# Single substitutions in a nanobody against a DnaJ domain-containing protein

The target is a DnaJ domain-containing protein from a Chitinophagales bacterium.

Target sequence: MQYIKKGAGAKKPDLRIGYMMLAAYVVQLSEILSVISFYELKKRLTSFFDAGYTEQRFAFFNELLRQRIQVDAICAQMNTYATPEEKLNLLKFLIALSANGKSEIDRSRSLYYVSSKLGIDDNTFKSFYKAQQYTPPKKEKTVYEILQVNVSVTYAELRKAYHKLAKQYHPDAHADPQQNKKALNEKFREITEAYEKIKVMRGWK

Starting nanobody, numbered sequentially along the chain: QVQLVESGGGLVQVGGSLRLSCVVSGSTSSTLDIGWYRQAPGKRREMVADITGWGKIYYAGSVKGRFTISRDNAKKTSYLQMNNVKPEDTGVYYCRLFEPGFYWGQGTQVTVSS

Here is the predicted structure of the unmutated complex.
Amino acid sequence: MQYIKKGAGAKKPDLRIGYMMLAAYVVQLSEILSVISFYELKKRLTSFFDAGYTEQRFAFFNELLRQRIQVDAICAQMNTYATPEEKLNLLKFLIALSANGKSEIDRSRSLYYVSSKLGIDDNTFKSFYKAQQYTPPKKEKTVYEILQVNVSVTYAELRKAYHKLAKQYHPDAHADPQQNKKALNEKFREITEAYEKIKVMRGWK
Amino acid sequence: QVQLVESGGGLVQVGGSLRLSCVVSGSTSSTLDIGWYRQAPGKRREMVADITGWGKIYYAGSVKGRFTISRDNAKKTSYLQMNNVKPEDTGVYYCRLFEPGFYWGQGTQVTVSS
């Protein structure tokens, strides 16, 4: 158990650690990482945690994905220290985090278990869960969005952005051993194609 | 300490019916998130029917229309009603509780004879 109940009568623990542990539990059960990359997962975490916190804690989060998560203990702590609004916001985050995972059945099981242990009533759970089932057609990312650059990018800036991403997604790049190599190869091809397309569009060699 | 105990197995004639029960003890959840699985000799354990904690029900295609899963949350019991049984339904039937820690029962034998 990573959480310490020090000063339970006097001090509030850092609930963000528990949020990450529950996120890991839902990621494990939904099998979302068989569908999206670690990079995309990190972006989803950033939508709830700020980017600085996500960056500092991502190695810890990645390790949690290999552990048995003590869900009941974490939820008990949150029932002591978290407000009802914080619990609802956490549930909305967990639903969004695990969206479009490989196993919808197991996703719903993990989400409902956490919701129930947090004392969220069934009608509220069903409302939030059903509201997230609609997935509009994926908007096609522009080549600039794929490379994470502005449309006013210079050639030098484009090259730097491409090389940075290429290192991250190269088939030999050091990533979690659990990472699907097929997904890394597809992402590497995607960024390479976007880079070449921008060069053609802008008349750069 | 979560424990699951299946009962109701036995010999049943082709086309007959049988009702299996799974009693859960030690769970603190108000609703059972439970599934029934079966294992024929020499085969992998396969899902037969699931009922999630929030009430969604799923069936394997091979049993849809013939088997019905249900639960009584107050009694902490799940039931599998098996109708119009076939020889291929022979096997050991297990219940599985989908709480963290993954819990299985010991299984109950169902044998379909002609």

All structures and binding outcomes described here are computational predictions, not measurements.

## Step 1: tryptophan 54 to phenylalanine

Changing tryptophan 54 to phenylalanine in the binder's CDR2 loop weakens the predicted interaction with the target. Trp54 hydrogen-bonds to target Ser108 and lies against Ser108, Tyr112, Phe125, Lys126 and Tyr129. Phenylalanine, which is smaller and has no side-chain donor, gives up Ser108 and Tyr129, probably explaining the decline. The starting design remains the template, the best design so far and the basis for the next substitution.

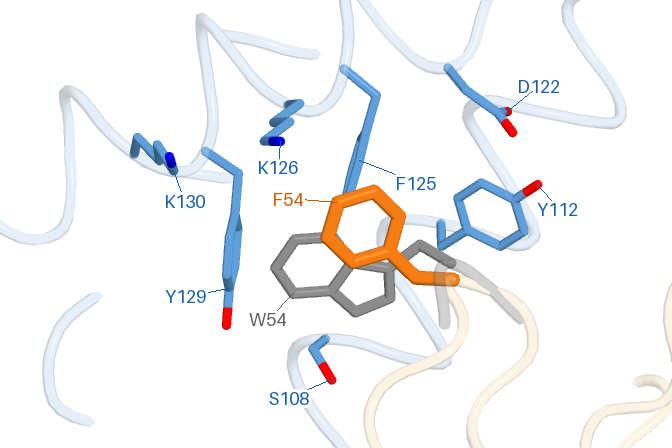
Tryptophan 54 (old side chain, gray) to phenylalanine (new, orange), with target residues including Ser108, Tyr112 and Tyr129 in blue. In every panel, a dashed line is a polar contact in that particular model; some don't hold up in repeat predictions, and the text doesn't count them.

## Step 2: tryptophan 54 to tyrosine

The tryptophan 54 to tyrosine variant looks, in prediction, like a far worse binder than the template. It cannot be placed reliably on the target, so its contacts are unknown. A phenol apparently cannot replace the larger indole, even though both can donate a hydrogen bond.

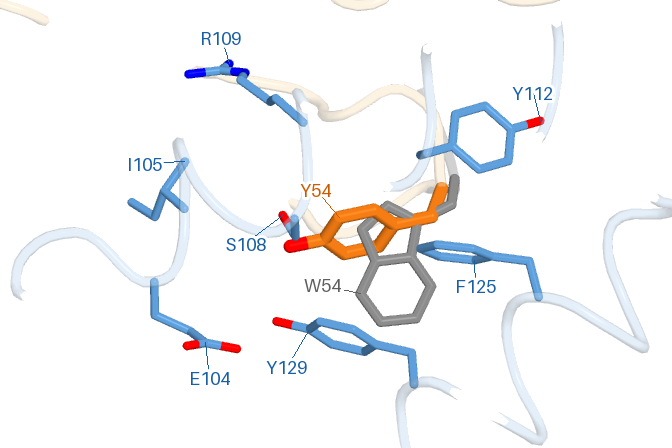
Tryptophan 54 to tyrosine, overlaid on the template's pose, with target Ile105, Ser108, Arg109 and Tyr112.

## Step 3: glycine 53 to glutamate

With glycine 53 changed to glutamate in CDR2, the binder's modelled hold on the target loosens sharply. Gly53 only grazes target Tyr112, and the variant yields no dependable complex. There may be no room for a charged side chain, or the loop may need glycine's backbone freedom.

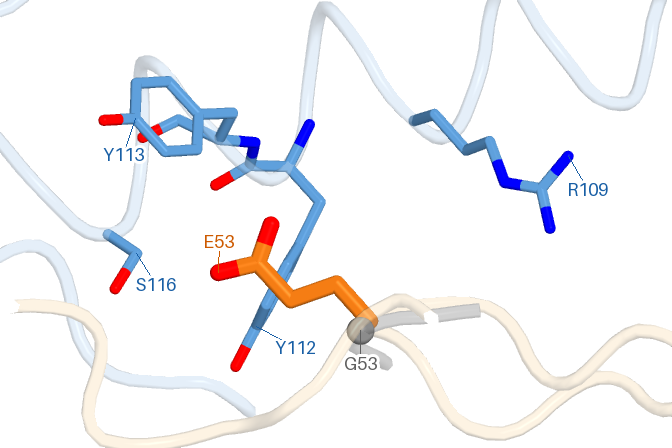
Glycine 53 to glutamate, overlaid on the template's pose, with target Arg109, Tyr112, Tyr113 and Ser116.

## Step 4: aspartate 33 to serine

In predicted binding, the aspartate 33 to serine variant is severely impaired. Asp33, in CDR1, rests against target Arg109 and forms a salt bridge with it. The variant's placement is uncertain, but neutral serine cannot supply that charge pairing, which is a likely cause.

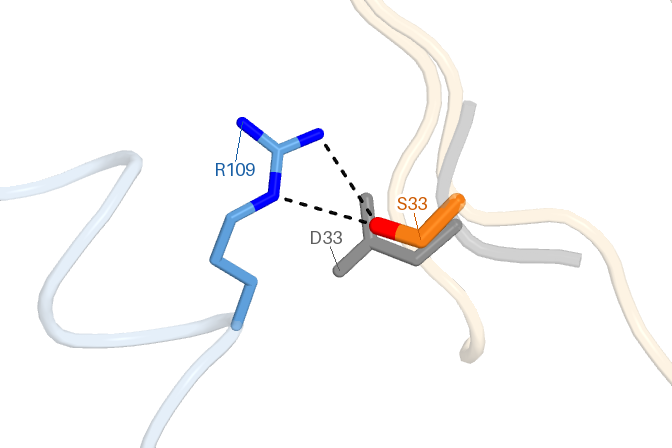
Aspartate 33 to serine, with target Arg109.

## Step 5: tryptophan 54 to valine

Changing tryptophan 54 to valine pushes computed binding steeply downward. No trustworthy pose emerges. A short, branched side chain presumably cannot span the target surface that the indole covers, from Ser108 across to Tyr129.

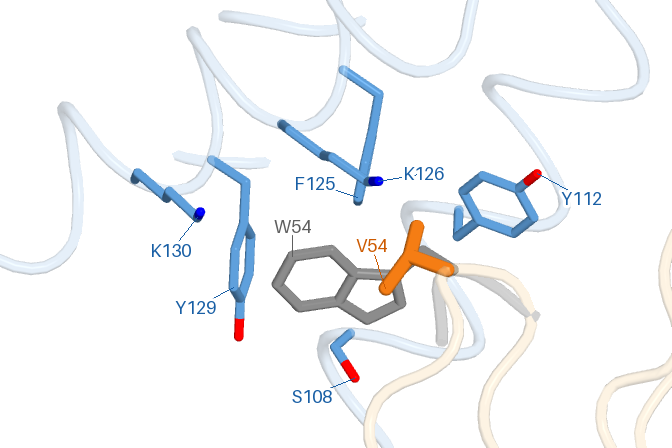
Tryptophan 54 to valine, overlaid on the template's pose, with target Ser108, Tyr112, Phe125 and Tyr129.

## Step 6: threonine 52 to leucine

Bearing the threonine 52 to leucine substitution in CDR2, the nanobody is predicted to bind the target more strongly. Thr52 contacts only target Arg109, whereas leucine keeps that contact and also reaches Ile105. Its longer, nonpolar side chain plausibly suits both the isoleucine and the aliphatic stem of the arginine. This variant becomes the template.

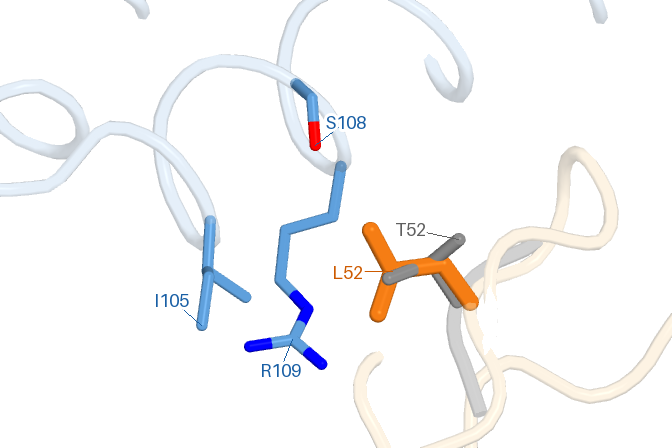
Threonine 52 to leucine, with target Ile105, Ser108 and Arg109.

## Step 7: tryptophan 54 to phenylalanine on the Leu52 template

On the new template, changing tryptophan 54 to phenylalanine greatly weakens the predicted interaction. The template's Trp54 retains its original contacts, including the hydrogen bond to target Ser108, while the variant has no reliable placement. Binder Leu52 does not appear to make the indole dispensable.

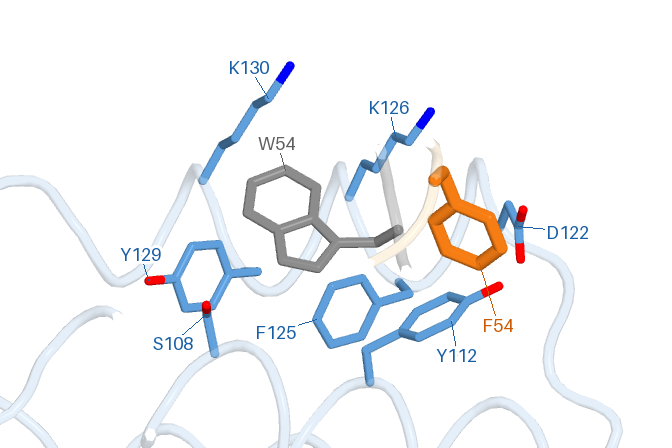
Tryptophan 54 to phenylalanine, overlaid on the template's pose, with target Ser108, Tyr112, Phe125 and Tyr129.

## Step 8: aspartate 33 to glutamate

As modelled, the aspartate 33 to glutamate variant looks like a much worse binder than the template. Glutamate preserves the salt bridge and packing with target Arg109, but other contacts shift. Binder Leu52, Trp54 and Phe98 lose target Ile105, Tyr129 and Ser110, respectively. Target Asp106 gains a salt bridge with binder Arg96 and contact with Phe102, but also lies near the binder's like-charged Asp50. The extra methylene seems to displace the interface, suggesting that length matters here as well as charge.

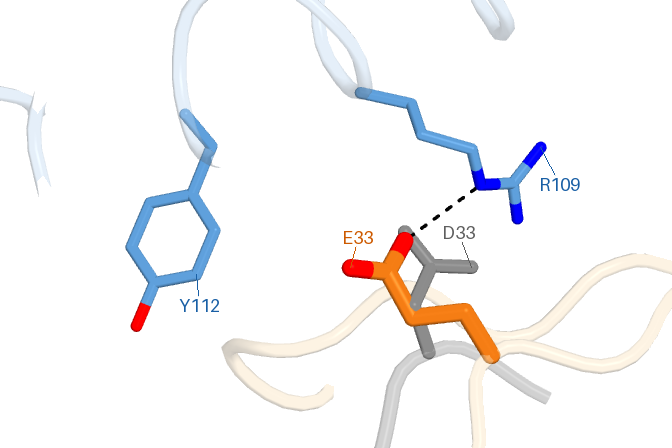
Aspartate 33 to glutamate, with target Arg109 and Tyr112.

## Step 9: tyrosine 58 to phenylalanine

With tyrosine 58 changed to phenylalanine in CDR2, the binder's predicted hold loosens drastically. Tyr58 leans on target Ile105, and the variant cannot be positioned with confidence. Only a hydroxyl is removed, and it has no identified hydrogen bond to the target, so the contacts do not explain this result.

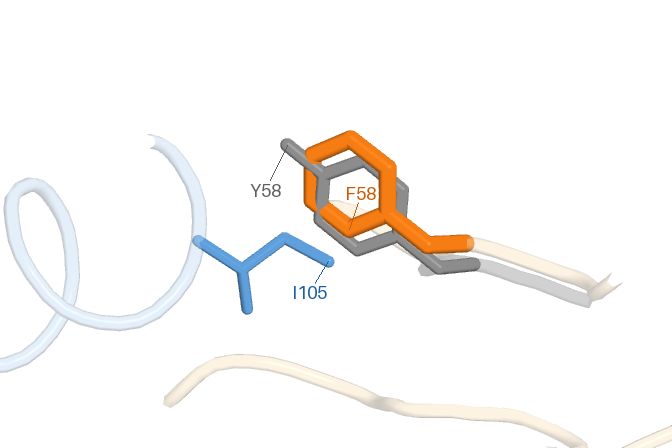
Tyrosine 58 to phenylalanine, with target Ile105.

## Step 10: phenylalanine 98 to tyrosine

In computed binding, the phenylalanine 98 to tyrosine variant is essentially unchanged. Phe98, in CDR3, sits against target Leu29, Arg109, Ser110 and Tyr113. Tyrosine keeps only Arg109 among these, but adds packing and a hydrogen bond with target Tyr25. Binder Thr31 and the Pro100 backbone also gain hydrogen bonds to target Tyr112 and Arg68, respectively. The polar gains may offset the lost packing, and the template keeps Phe98.

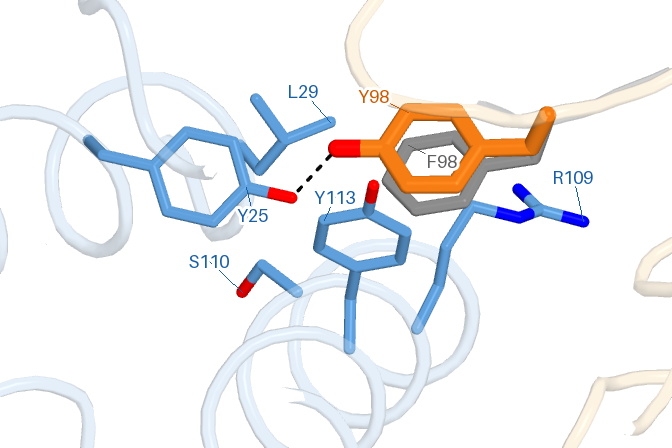
Phenylalanine 98 to tyrosine, with target Tyr25, Leu29, Arg109, Ser110 and Tyr113.

## Step 11: glycine 101 to arginine

Changing glycine 101 to arginine in CDR3 pushes predicted binding upward. Glycine hardly reaches target Tyr25, whereas arginine lies against it and hydrogen-bonds to target Gln28. Binder Phe102 also gains contact with target Asp106. These additions apparently outweigh placing a positive charge near target Arg68. The variant, carrying Leu52 and Arg101, becomes the template.

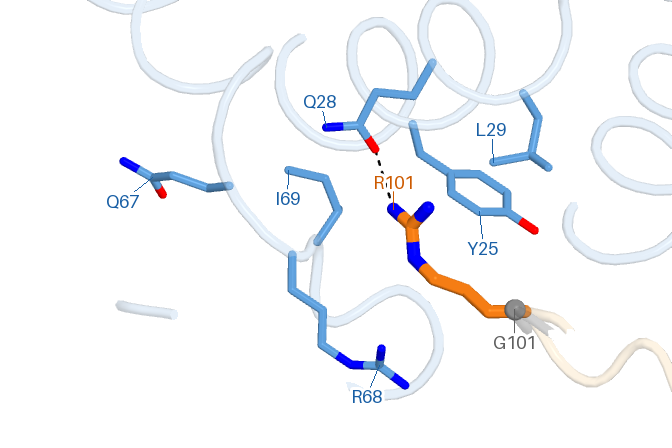
Glycine 101 to arginine, with target Tyr25, Gln28 and Arg68.

## Step 12: arginine 96 to serine

Bearing the arginine 96 to serine substitution in CDR3, the nanobody is expected to bind with about the same strength. Arg96 lies near the like-charged target Arg109, while serine makes no persistent target contact. Any relief of repulsion may be cancelled by the loss of the hydrogen bond from binder Trp54 to target Ser108. The template keeps Arg96.

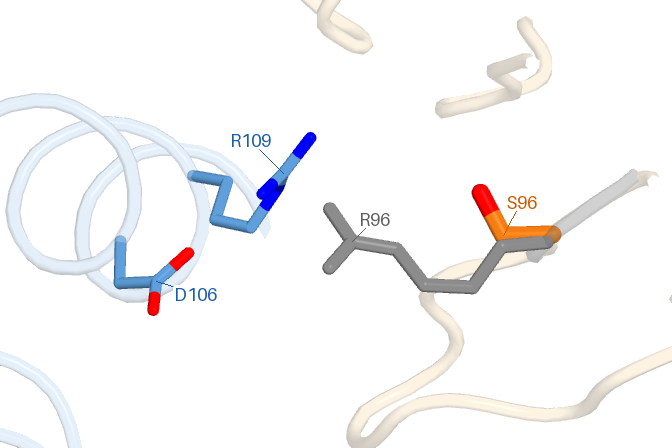
Arginine 96 to serine, with target Asp106 and Arg109.

## Step 13: tyrosine 103 to asparagine

The effect of changing tyrosine 103 to asparagine in CDR3 is to weaken the predicted interaction. Tyr103 merely brushes target Arg68, and asparagine has no lasting contact with the target. So marginal a contact hardly explains the decline, although the ring might help support the loop.

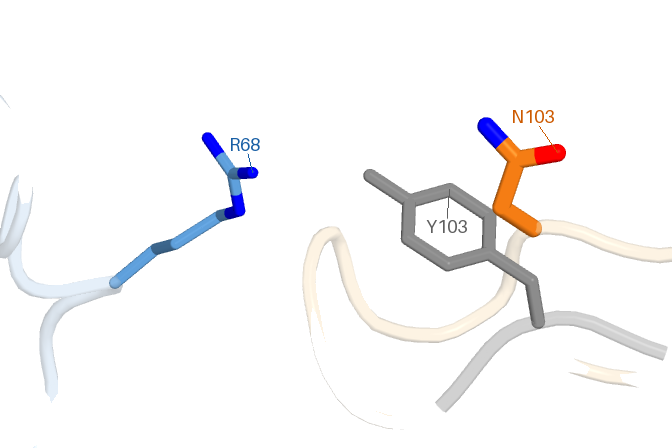
Tyrosine 103 to asparagine, with target Arg68.

## Step 14: proline 100 to glycine

The proline 100 to glycine variant looks, in prediction, like neither a better nor a worse binder than the template. Glycine retains this CDR3 position's backbone hydrogen bond to target Tyr25 but loses proline's packing with Tyr25, Val71 and Tyr113. Binder Glu99 leaves target Tyr113 and approaches the like-charged Asp72, and binder Arg101 loses its hydrogen bond to target Gln28. The contacts do not explain why these losses are tolerated. The template keeps Pro100.

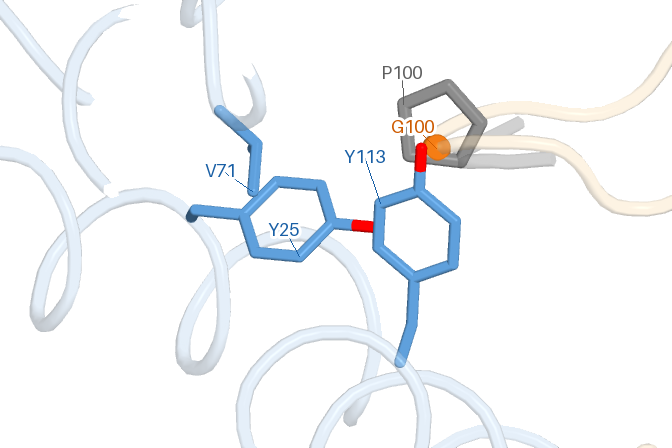
Proline 100 to glycine, with target Tyr25, Val71 and Tyr113.

## Step 15: leucine 52 to alanine

With leucine 52 changed to alanine, the binder's computed hold loosens greatly. Alanine maintains neither of leucine's contacts with target Ile105 and Arg109, and binder Thr28 loses its hydrogen bond to target Lys117. Together with the threonine comparison, this suggests that position 52 needs enough nonpolar reach to meet Ile105.

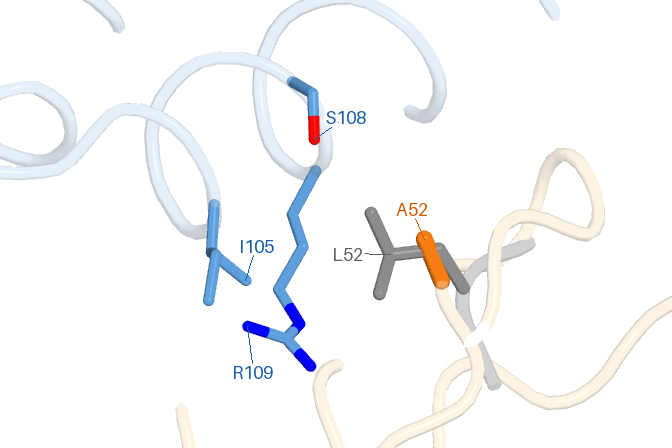
Leucine 52 to alanine, with target Ile105, Ser108 and Arg109.

## Step 16: threonine 31 to arginine

In modelled binding, the threonine 31 to arginine variant is roughly unchanged. Thr31, in CDR1, just skims target Tyr112. Arginine forms a salt bridge with target Asp122 but also approaches Lys126, so attraction and repulsion may balance. The template keeps Thr31.

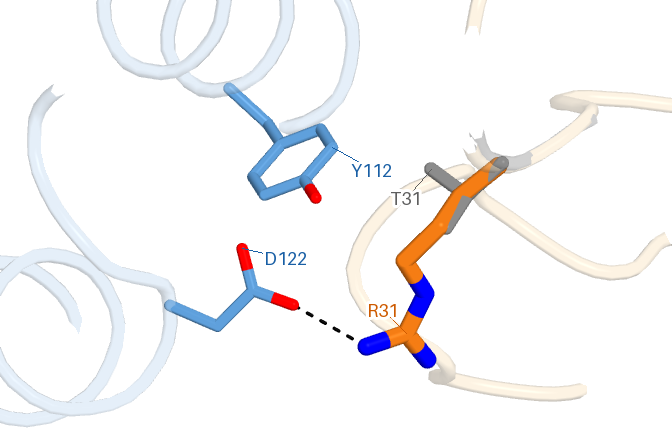
Threonine 31 to arginine, with target Tyr112 and Asp122.

## Step 17: phenylalanine 98 to glycine

Changing phenylalanine 98 to glycine drives predicted binding far downward. Packing against target Leu29, Arg109 and Ser110 shrinks to a faint contact with Arg109. Binder Leu52, Pro100 and Phe102 also lose their packing with target Ile105, Tyr25 and Arg109, respectively. Since tyrosine is tolerated here, an aromatic ring probably helps seat the surrounding interface.

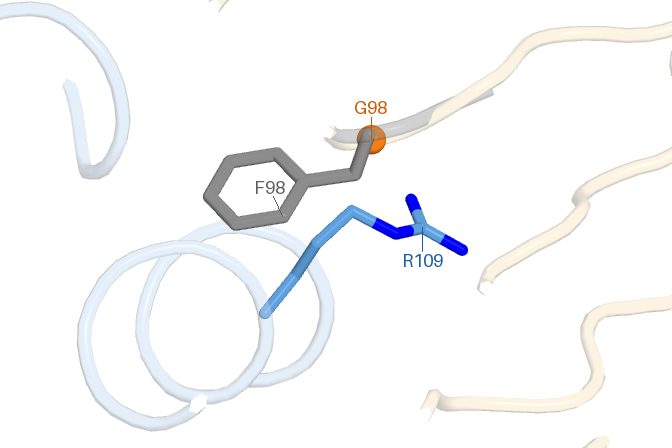
Phenylalanine 98 to glycine, with the template overlaid on the variant's pose beside target Arg109.

## Step 18: serine 29 to threonine

Bearing the serine 29 to threonine substitution in CDR1, the nanobody is predicted to bind with similar strength. Ser29 has only glancing contact with target Tyr113 and Lys117, while threonine settles against Tyr113. An added methyl group probably buries too little surface to matter, and the template keeps Ser29.

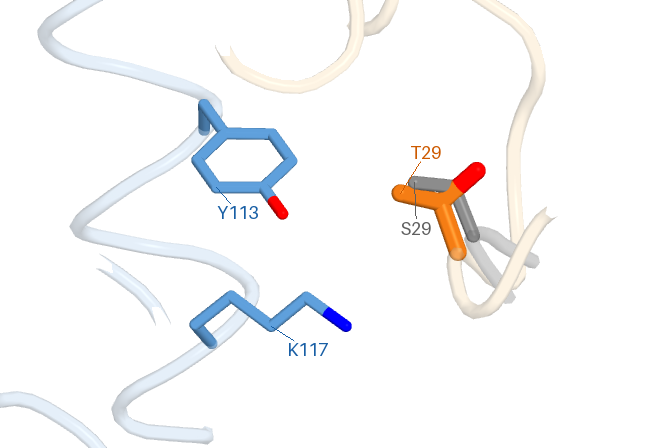
Serine 29 to threonine, with target Tyr113 and Lys117.

## Threonine 52 to leucine with glycine 101 to arginine

The best design overall combines threonine 52 to leucine and glycine 101 to arginine. It is predicted to bind far better than the starting nanobody, with a confidently modelled interface.

Final sequence: QVQLVESGGGLVQVGGSLRLSCVVSGSTSSTLDIGWYRQAPGKRREMVADILGWGKIYYAGSVKGRFTISRDNAKKTSYLQMNNVKPEDTGVYYCRLFEPRFYWGQGTQVTVSS

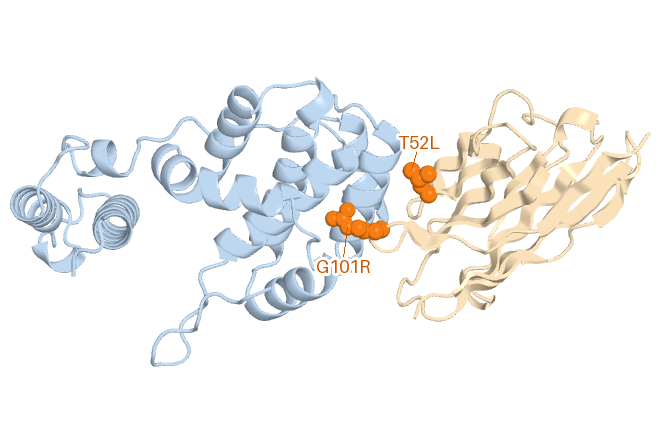
The final complex, with the target pale blue, the binder pale orange, and the Leu52 and Arg101 side chains as orange spheres.

The predictions favor a binder that surrounds target Arg109 with acidic and nonpolar groups: aspartate at 33, leucine at 52 reaching across to target Ile105, and an aromatic ring at 98. Binder Asp50 also forms a salt bridge with that arginine, although it is not varied here. On the flanks, they favor tryptophan at 54 against target Ser108, Tyr112, Phe125, Lys126 and Tyr129, and arginine at 101 against target Tyr25 and Gln28. They also favor keeping binder Gly53, Tyr58 and Tyr103, for reasons the contacts leave unclear.

The changes to avoid, according to the predictions, are smaller side chains at 52 or 54, removal of the ring at 98, and a longer or neutral residue at 33. The substitutions tried at 29, 31, 96 and 100 leave modelled binding about level, so an added contact or a removed like charge is not in itself a gain.